User: The target is an excisionase family DNA-binding protein from Actinomycetota: MPAELVGALKTIVEHLRAGHGVSVASLQAELTTVEAAELLNVSRPHLIKLVDGGALPFRMVGTHRRLRLVDVLAYRDRQDAAAREALDELTRQAEDLGLYD

The starting antibody Fv, numbered sequentially along each chain: VH: EVQLQESGPSLVKPSQTLSLTCSVTGDSVSNGVWSWIRKFPGNKLEYMGYIDLSGITAYHPSLKSRISITRDTSKNQYYLQLNSVTTEDTATYYCASGGLKVWGAGTTVTVSS VL: DIVLTQSPATLSVTPGDSVSLSCRASQSVDGFLHWYQQKSHESPRLLIKYATERASGIPSRFSGSGSGTDFTLSINSVETEDFGMYFCQQTYDLPWTFGGGTKLEIK

Backbone model:
């Protein structure tokens, strides 16, 4: 996990230890398109296509797109799961064909 | 310029599977979000679902048990399969780019004995 | 599901008139409301995205306003090519839904 996310978690814990409210992180846990693209390991144009195509929730702040961290992480989990399924299928096909020596 | 064209049967019998193809030109099917929408008699539009750049799909909840959207990057096409159709699935089917900016011409499918 | 109610169902006007079409959501969709035009025997055409932003190539006589639950598409000085069906769509929450449409026809 990127160091930026670890820093955000530390900030949340510090607020809770200070006796502050529960819901602080929802607005402060928003990402720019650049940050979301970095977290998903995709280009910014790729991220924009996902957002504009409706695959990632976002909101506008003026002319800027903002994405909730929780939505980006949920998308990344789905992306990782899809990659694991594709790898598992390729492995099954290779085993069926006897390609391992 | 992106262009989309639907193809497939115009008549399907009840209980069969409706299969449609969308041919994409002007962009790679792996490089966008691609949607299926249908228009029922009486001008009611329904968003059916999409497949995105990573191959991740999302479907209308009422269709989730019967619908499949897939793609083939080598042919630059994406597909709709709708299982167990009834006469209520009679509609004009459109493929569209993400954000619904570019639409295909539409293909009318009638579900009838 | 978020229901979008468009009114009026039919709007009869003379070319040159200015008109407003209404779309009301059953719950807030923030600014995730889009407008489409569909002429006879044509595919839908995106006019306005995110309540207020004209899509590329859309004439300035089309404008959108509103947020939350109440949205308006305005056409200043209707032209003969503008007659047809108009639909709103929300993309705030799944399933994404369309309004029932407003028919803009010549008086």
């Amino acid at each position: 996990m990127p160091a930026e996310l670890v820093g955000a978690l530390k900030t949340i814990v510090e607020h809770l230890r200070a006796g502050h409210g529960v819901s602080v992180a929802s607005l402060q846990a928003e990402l720019t398109t650049v940050e979301a693209a970095e977290l998903l390991n995709v280009s910014r144009p790729h991220l924009i296509k996902l957002v504009d195509g409706g695959a990632l929730p976002f909101r506008m702040v003026g002319t800027h797109r903002r994405l909730r961290l929780v939505d980006v992480l949920a998308y990344r989990d789905r992306q990782d799961a899809a990659a694991r399924e594709a790898l598992d299928e390729l492995t099954r096909q290779a085993e069926d064909l006897g390609l391992y020596d | 310029e992106v262009q989309l064209q639907e193809s497939g049967p115009s008549l399907v019998k009840p209980s069969q599977t409706l299969s449609l193809t969308c041919s994409v030109t002007g962009d790679s099917v792996s490089n966008g979000v691609w949607s299926w929408i249908r228009k029922f008699p009486g001008n009611k539009l329904e968003y059916m679902g999409y497949i995105d750049l990573s191959g991740i799909t999302a479907y209308h909840p009422s269709l989730k048990s019967r619908i499949s959207i897939t793609r083939d990057t080598s042919k630059n096409q994406y597909y709709l399969q709708l299982n167990s159709v009834t006469t209520e699935d009679t509609a004009t089917y459109y493929c569209a780019s993400g954000g619904l900016k570019v639409w295909g011409a539409g293909t009318t499918v009638t579900v009838s004995s | 599901d978020i229901v979008l109610t468009q009114s009026p169902a039919t709007l009869s006007v003379t070319p040159g008139d200015s008109v407003s079409l209404s779309c009301r959501a059953s719950q807030s969709v923030d600014g995730f409301l889009h407008w489409y035009q569909q002429k006879s025997h044509e595919s839908p055409r995106l006019l306005i995205k995110y309540a207020t932003e004209r899509a590329s190539g859309i004439p300035s006589r089309f404008s959108g306003s509103g947020s939350g639950t109440d949205f308006t598409l305005s056409i200043n000085s209707v032209e003969t090519e503008d007659f047809g069906m108009y639909f709103c769509q929300q993309t705030y929450d799944l399933p994404w839904t369309f309004g029932g449409g407003t028919k803009l026809e010549i008086k």

All structures and changes in binding here are predictions, not measurements.

The first step pairs heavy Asp52→Leu with heavy Gly98→Pro. Asp52 packs on the target's Leu50 and Tyr75 and hydrogen-bonds to Tyr75, while Gly98 grazes target Asp52 and Gly53. Does the pair strengthen binding?

Reply: No, predicted binding gets much weaker, and no reliable pose emerges. Leucine cannot make that hydrogen bond and proline constrains the backbone, so either could be responsible.

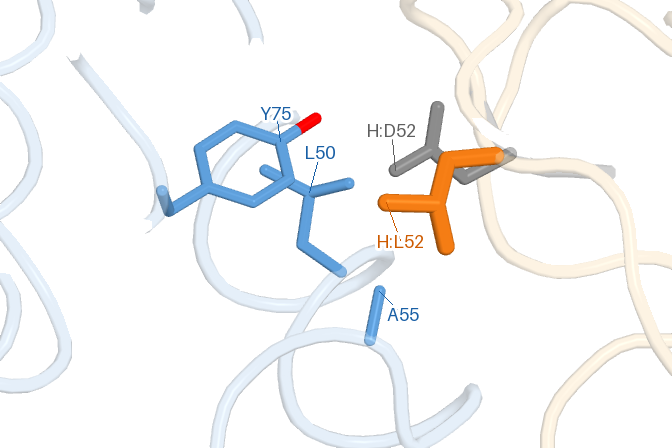
Heavy Asp52→Leu overlaid on the parent's pose, with the old side chain gray, the new one orange, and target Leu50, Ala55 and Tyr75 blue. Dashes in these pictures mark polar contacts in a single prediction; the discussion ignores those that don't recur across predictions.

User: Heavy Leu53 lies against target His46, Lys49 and Leu50, and light Tyr50 against target Phe58. Is heavy Leu53→Met with light Tyr50→Phe a stronger binder, a weaker one, or no change?

Reply: A weaker binder, by prediction, with an uncertain pose. Methionine's flexibility or the missing hydroxyl might matter, but their effects cannot be separated.

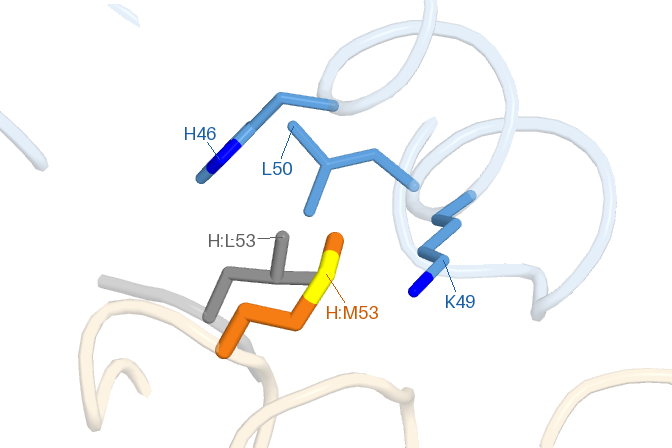
Heavy Leu53→Met beside target His46, Lys49 and Leu50.

User: Heavy Val33 rests on target Gly53, and light Trp96 on target Gly54. Would one expect heavy Val33→Thr with light Trp96→Ser to bind less well than the parent?

Reply: Yes, weaker binding is expected, and the model cannot place the antibody confidently. Both mutations add polarity, which may poorly suit packing over these glycines.

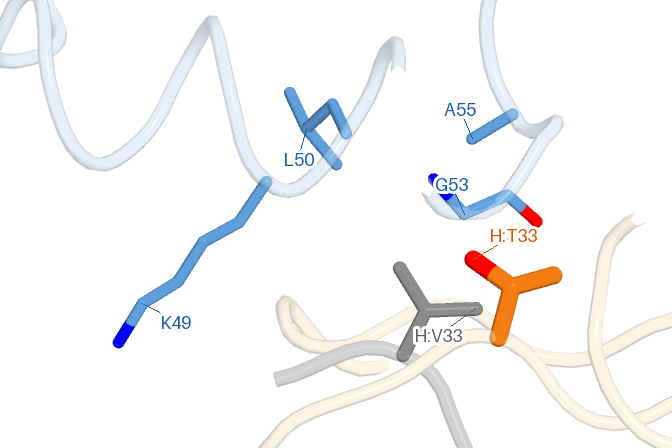
Heavy Val33→Thr near target Gly53 and Ala55.

User: Does heavy Leu53→Ala with light Phe32→Met strengthen binding? Leu53 covers target His46, Lys49 and Leu50, and Phe32 touches target Phe58.

Reply: No, computed binding falls sharply, leaving no dependable pose. Alanine probably gives up much of leucine's packing, though the methionine could contribute too.

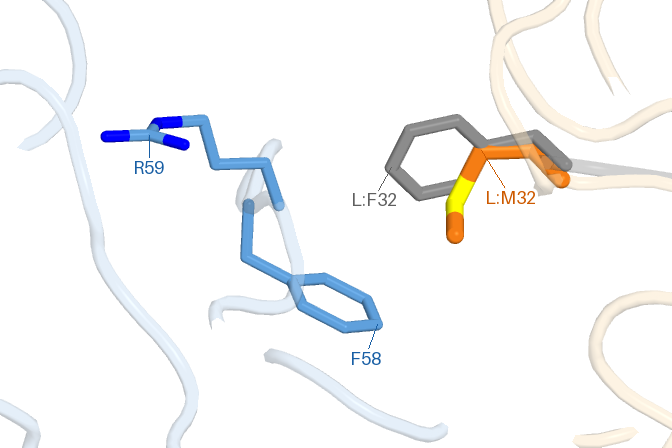
Light Phe32→Met overlaid on the parent's pose near target Phe58 and Arg59.

User: How would you sort light Trp96→Phe, at the contact with target Gly54: stronger, weaker or unchanged?

Reply: Stronger, in the prediction, so it becomes the parent. Phe96 still packs on Gly54. Glycine leaves its backbone open to a flat ring, and the smaller ring may fit more comfortably.

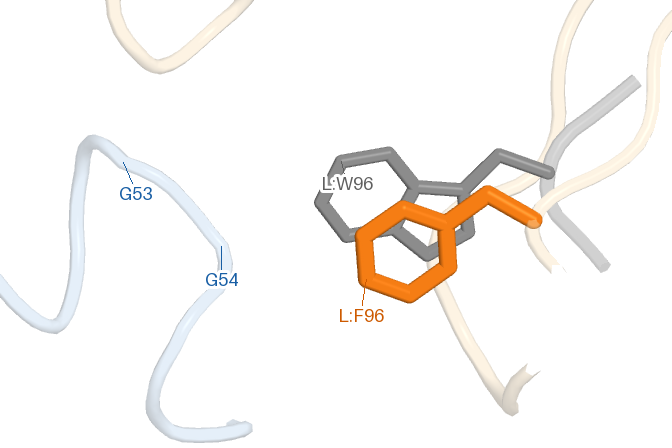
Light Trp96→Phe beside target Gly53 and Gly54.

User: Heavy Asn31's backbone hydrogen-bonds to target Lys49, and light Tyr50 contacts target Phe58. Should heavy Asn31→Gln with light Tyr50→Ile bind less well?

Reply: Yes, weaker binding is predicted. Gln31 bonds to Lys49 through its side chain, Ile50 meets target Met60 instead of Phe58, and heavy Ser54 loses its bond to target Tyr75. Any of these shifts could be costly.

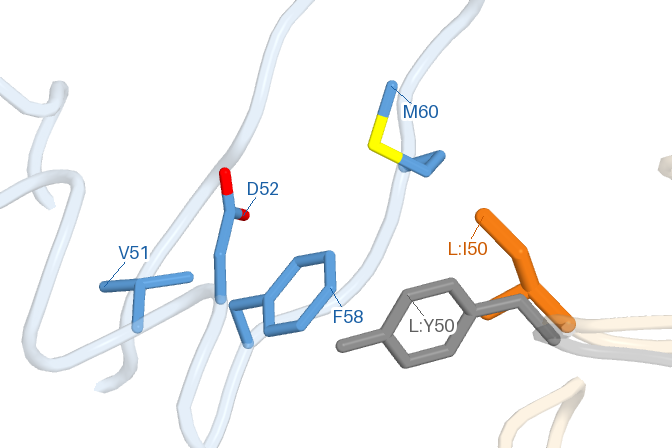
Light Tyr50→Ile near target Phe58 and Met60.

User: Heavy Ser54 hydrogen-bonds to target Tyr75. Does Ser54→Asp strengthen binding?

Reply: No, modelled binding stays about the same, so the parent keeps serine. Asp54 bonds to target His46, Tyr75 and Gln79, but heavy Asp52 stops packing on Tyr75. That loss, or the cost of stripping water from a charge, may cancel the gain.

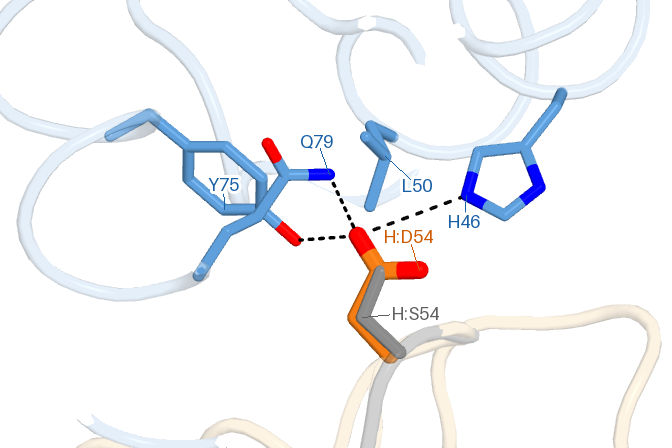
Heavy Ser54→Asp among target His46, Tyr75 and Gln79.

User: Light Phe96 sits on target Gly54. Is Phe96→Ile stronger, weaker or unchanged?

Reply: Far weaker, as computed, with no trustworthy pose. Isoleucine is hydrophobic but branched, whereas tryptophan and phenylalanine both offer a flat face, so shape seems to matter here.

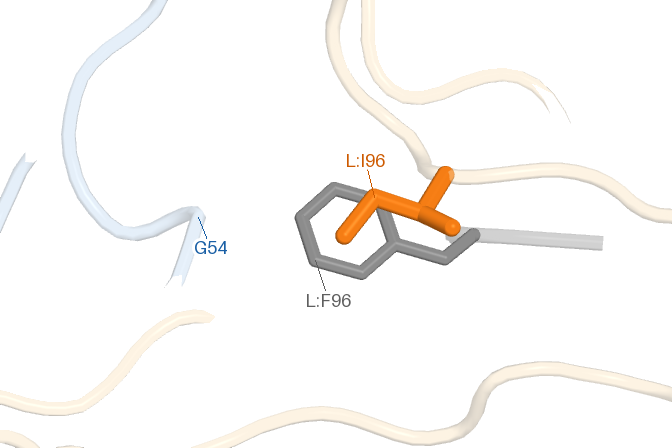
Light Phe96→Ile beside target Gly54.

User: Would light Tyr50→Ile alone, replacing the ring against target Phe58, be expected to bind less well?

Reply: Yes, weaker binding is expected. Ile50 touches both Phe58 and Met60, and light Phe32 gains target Arg59, so the contacts don't explain the drop. Perhaps an aromatic partner suits Phe58 better.

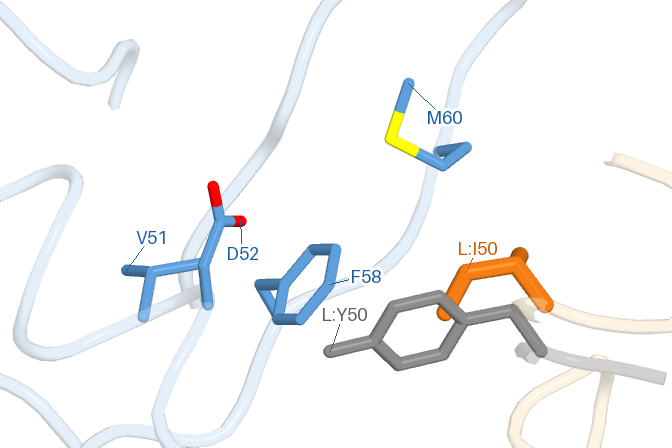
Light Tyr50→Ile alone, near target Phe58 and Met60.

User: Heavy Ala58 has no consistent contact with the target. Does Ala58→Phe strengthen binding?

Reply: No, predicted binding is about level, and alanine stays. The ring only brushes target Arg78. Heavy Tyr50 gains hydrogen bonds to target Arg78 and the Ala55 backbone, heavy Ser54 swaps target Tyr75 for His46, and heavy Asn31 loses its backbone bond to target Lys49. These changes may offset one another.

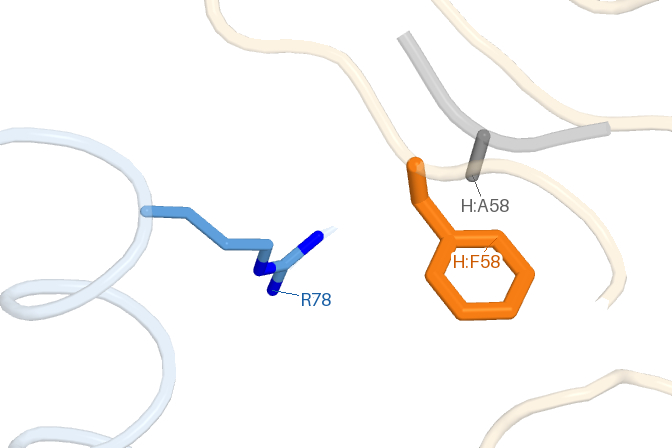
Heavy Ala58→Phe near target Arg78.

User: Heavy Asn31 bonds to target Lys49 through its backbone. Where does Asn31→His fall: stronger, weaker or unchanged?

Reply: Weaker, according to the model. The backbone bond survives and light Phe32 picks up target Arg59, so the contacts offer no clear reason.

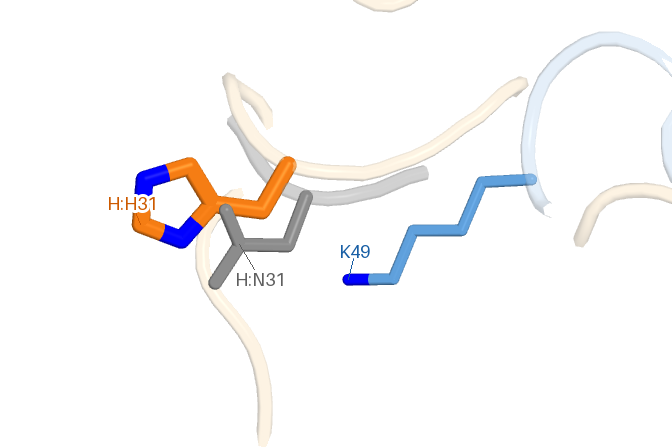
Heavy Asn31→His beside target Lys49.

User: Heavy Ser54 bonds to target Tyr75, and heavy Gly99 skims target Asp52 and Gly53. Would one anticipate weaker binding from Ser54→Phe with Gly99→Asn?

Reply: No, better binding is predicted, and both mutations enter the parent. Phe54 packs on target Val42, His46 and Leu50, while Asn99 hydrogen-bonds to the backbone of target Asp52 and Gly53. Heavy Val33 now touches target Ala55, and heavy Tyr50 bonds to that residue's backbone and to target Arg78, though heavy Asn31 loses its backbone bond to Lys49. Covering a largely nonpolar patch and satisfying backbone groups could both help, but neither mutation is tested alone.

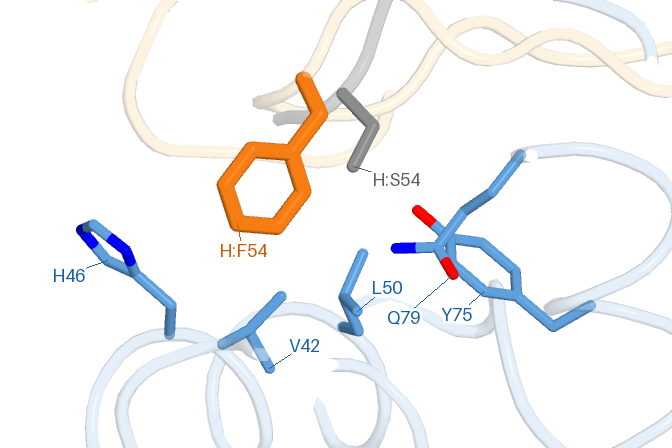
Heavy Ser54→Phe near target Val42, His46 and Leu50.

User: In this parent, heavy Ala58 packs on target Arg78. Does Ala58→Phe strengthen binding here?

Reply: Yes, it strengthens predicted binding and is carried forward. Phe58 packs on Arg78, which it only brushed before. The previous step may have brought this position close enough for a ring to lie along the arginine, so a mutation's value can depend on its background.

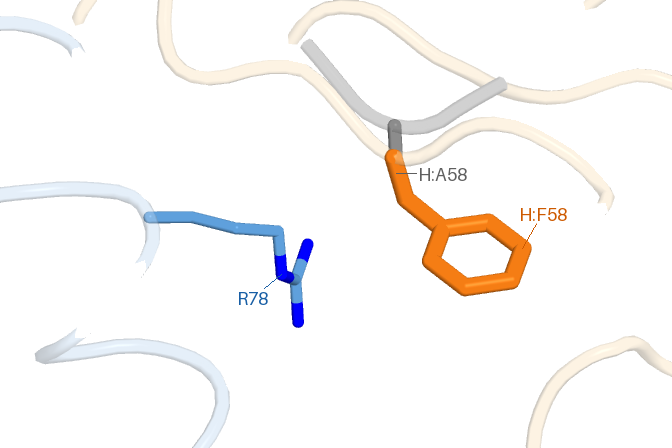
Heavy Ala58→Phe against target Arg78.

User: Light Gly31 makes no lasting target contact, while light Phe32 packs on target Phe58 and Arg59. Is Gly31→Lys with Phe32→Ala stronger, weaker or unchanged?

Reply: Stronger by prediction, and the pair joins the parent. Neither new residue touches the target steadily, so contacts don't account for the gain. The ring is evidently dispensable in this setting.

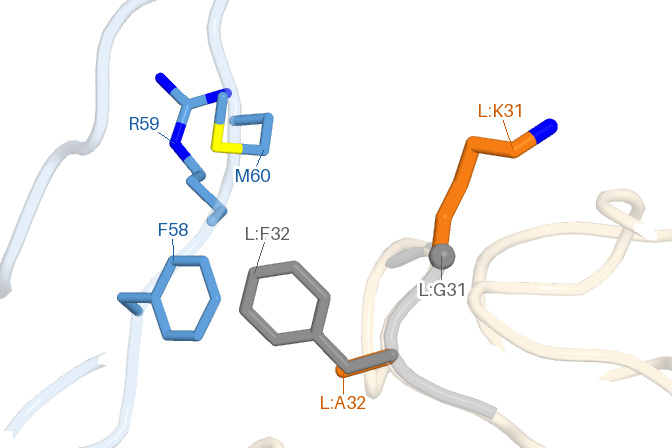
Light Gly31→Lys and Phe32→Ala near target Phe58, Arg59 and Met60.

User: Heavy Asp52 still packs on target Leu50 and Tyr75 and bonds to Tyr75. Should Asp52→Leu alone bind less well?

Reply: Yes, far weaker binding is expected, with no credible pose. This isolates the aspartate: leucine is similar in size but cannot accept a hydrogen bond from tyrosine, which suggests the polar group is important.

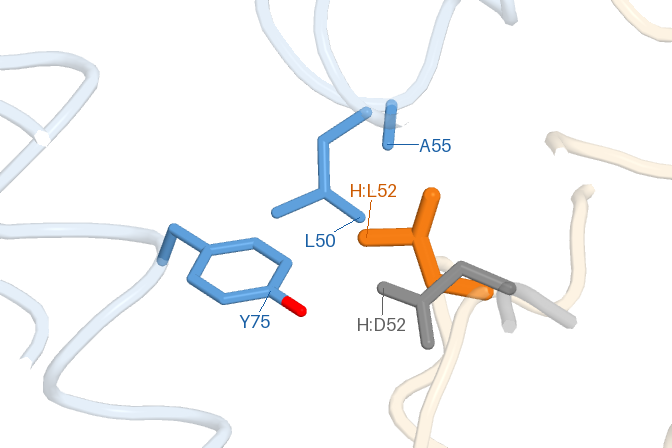
Heavy Asp52→Leu overlaid on the parent's pose near target Leu50, Ala55 and Tyr75.

User: Heavy Ile56 packs on target Tyr75, Arg78 and Gln79. Light Asp93 forms a salt bridge with target Arg68, close to the like charge of target Asp71. Does heavy Ile56→Val with light Asp93→Glu strengthen binding?

Reply: No, computed binding hardly changes, and the parent stands. Val56 keeps the same partners, while Glu93 only grazes target Pro57 and Arg68. Losing the salt bridge may be balanced by relief from repulsion.

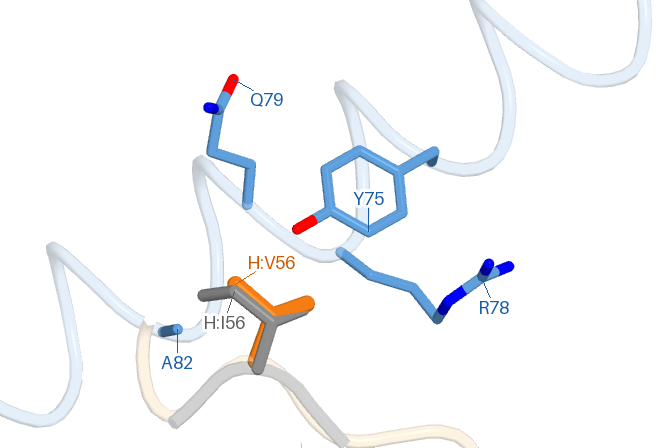
Heavy Ile56→Val near target Tyr75, Arg78 and Gln79.

User: Which design is best overall, and what does this target want?

Reply: The best carries heavy Ser54→Phe, Ala58→Phe and Gly99→Asn with light Gly31→Lys, Phe32→Ala and Trp96→Phe. It has a confidently modelled interface and is predicted to bind far better than the start: VH: EVQLQESGPSLVKPSQTLSLTCSVTGDSVSNGVWSWIRKFPGNKLEYMGYIDLFGITFYHPSLKSRISITRDTSKNQYYLQLNSVTTEDTATYYCASGNLKVWGAGTTVTVSS VL: DIVLTQSPATLSVTPGDSVSLSCRASQSVDKALHWYQQKSHESPRLLIKYATERASGIPSRFSGSGSGTDFTLSINSVETEDFGMYFCQQTYDLPFTFGGGTKLEIK

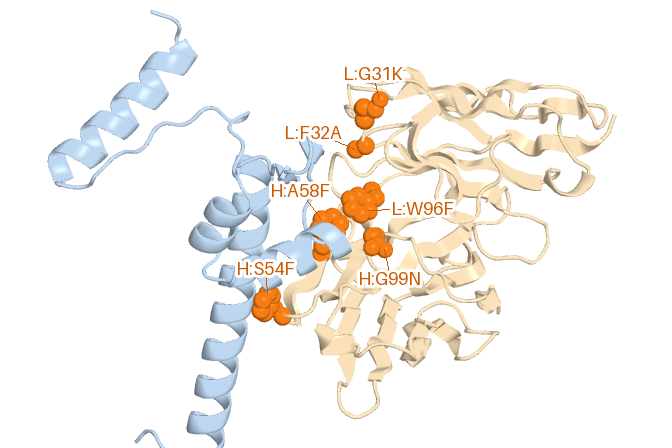
The final complex, with the target pale blue, the binder pale orange and the mutated side chains as orange spheres.

The predictions favor an interface centered on heavy CDR2. That means aspartate at heavy 52 for target Tyr75, leucine at 53 and phenylalanine at 54 over the His46 and Leu50 patch, a branched hydrophobic residue at 56, and a ring at 58 against Arg78, which heavy Tyr50 and the Thr57 backbone also hydrogen-bond. Heavy Val33 and Asn99 cover target Gly53, with Asn99 bonding to the backbone. The support for positions 33, 53, Phe54 and Asn99 comes only from paired mutations.

On the light chain, Tyr92 and Asp93 engage target Arg68, and Leu94 rests on Pro57. The predictions favor phenylalanine at light 96 and tyrosine at light 50, though neither is among the final design's main contacts. They argue against leucine at heavy 52, histidine at heavy 31, isoleucine at light 50 or 96, and assuming that extra contacts always improve predicted binding.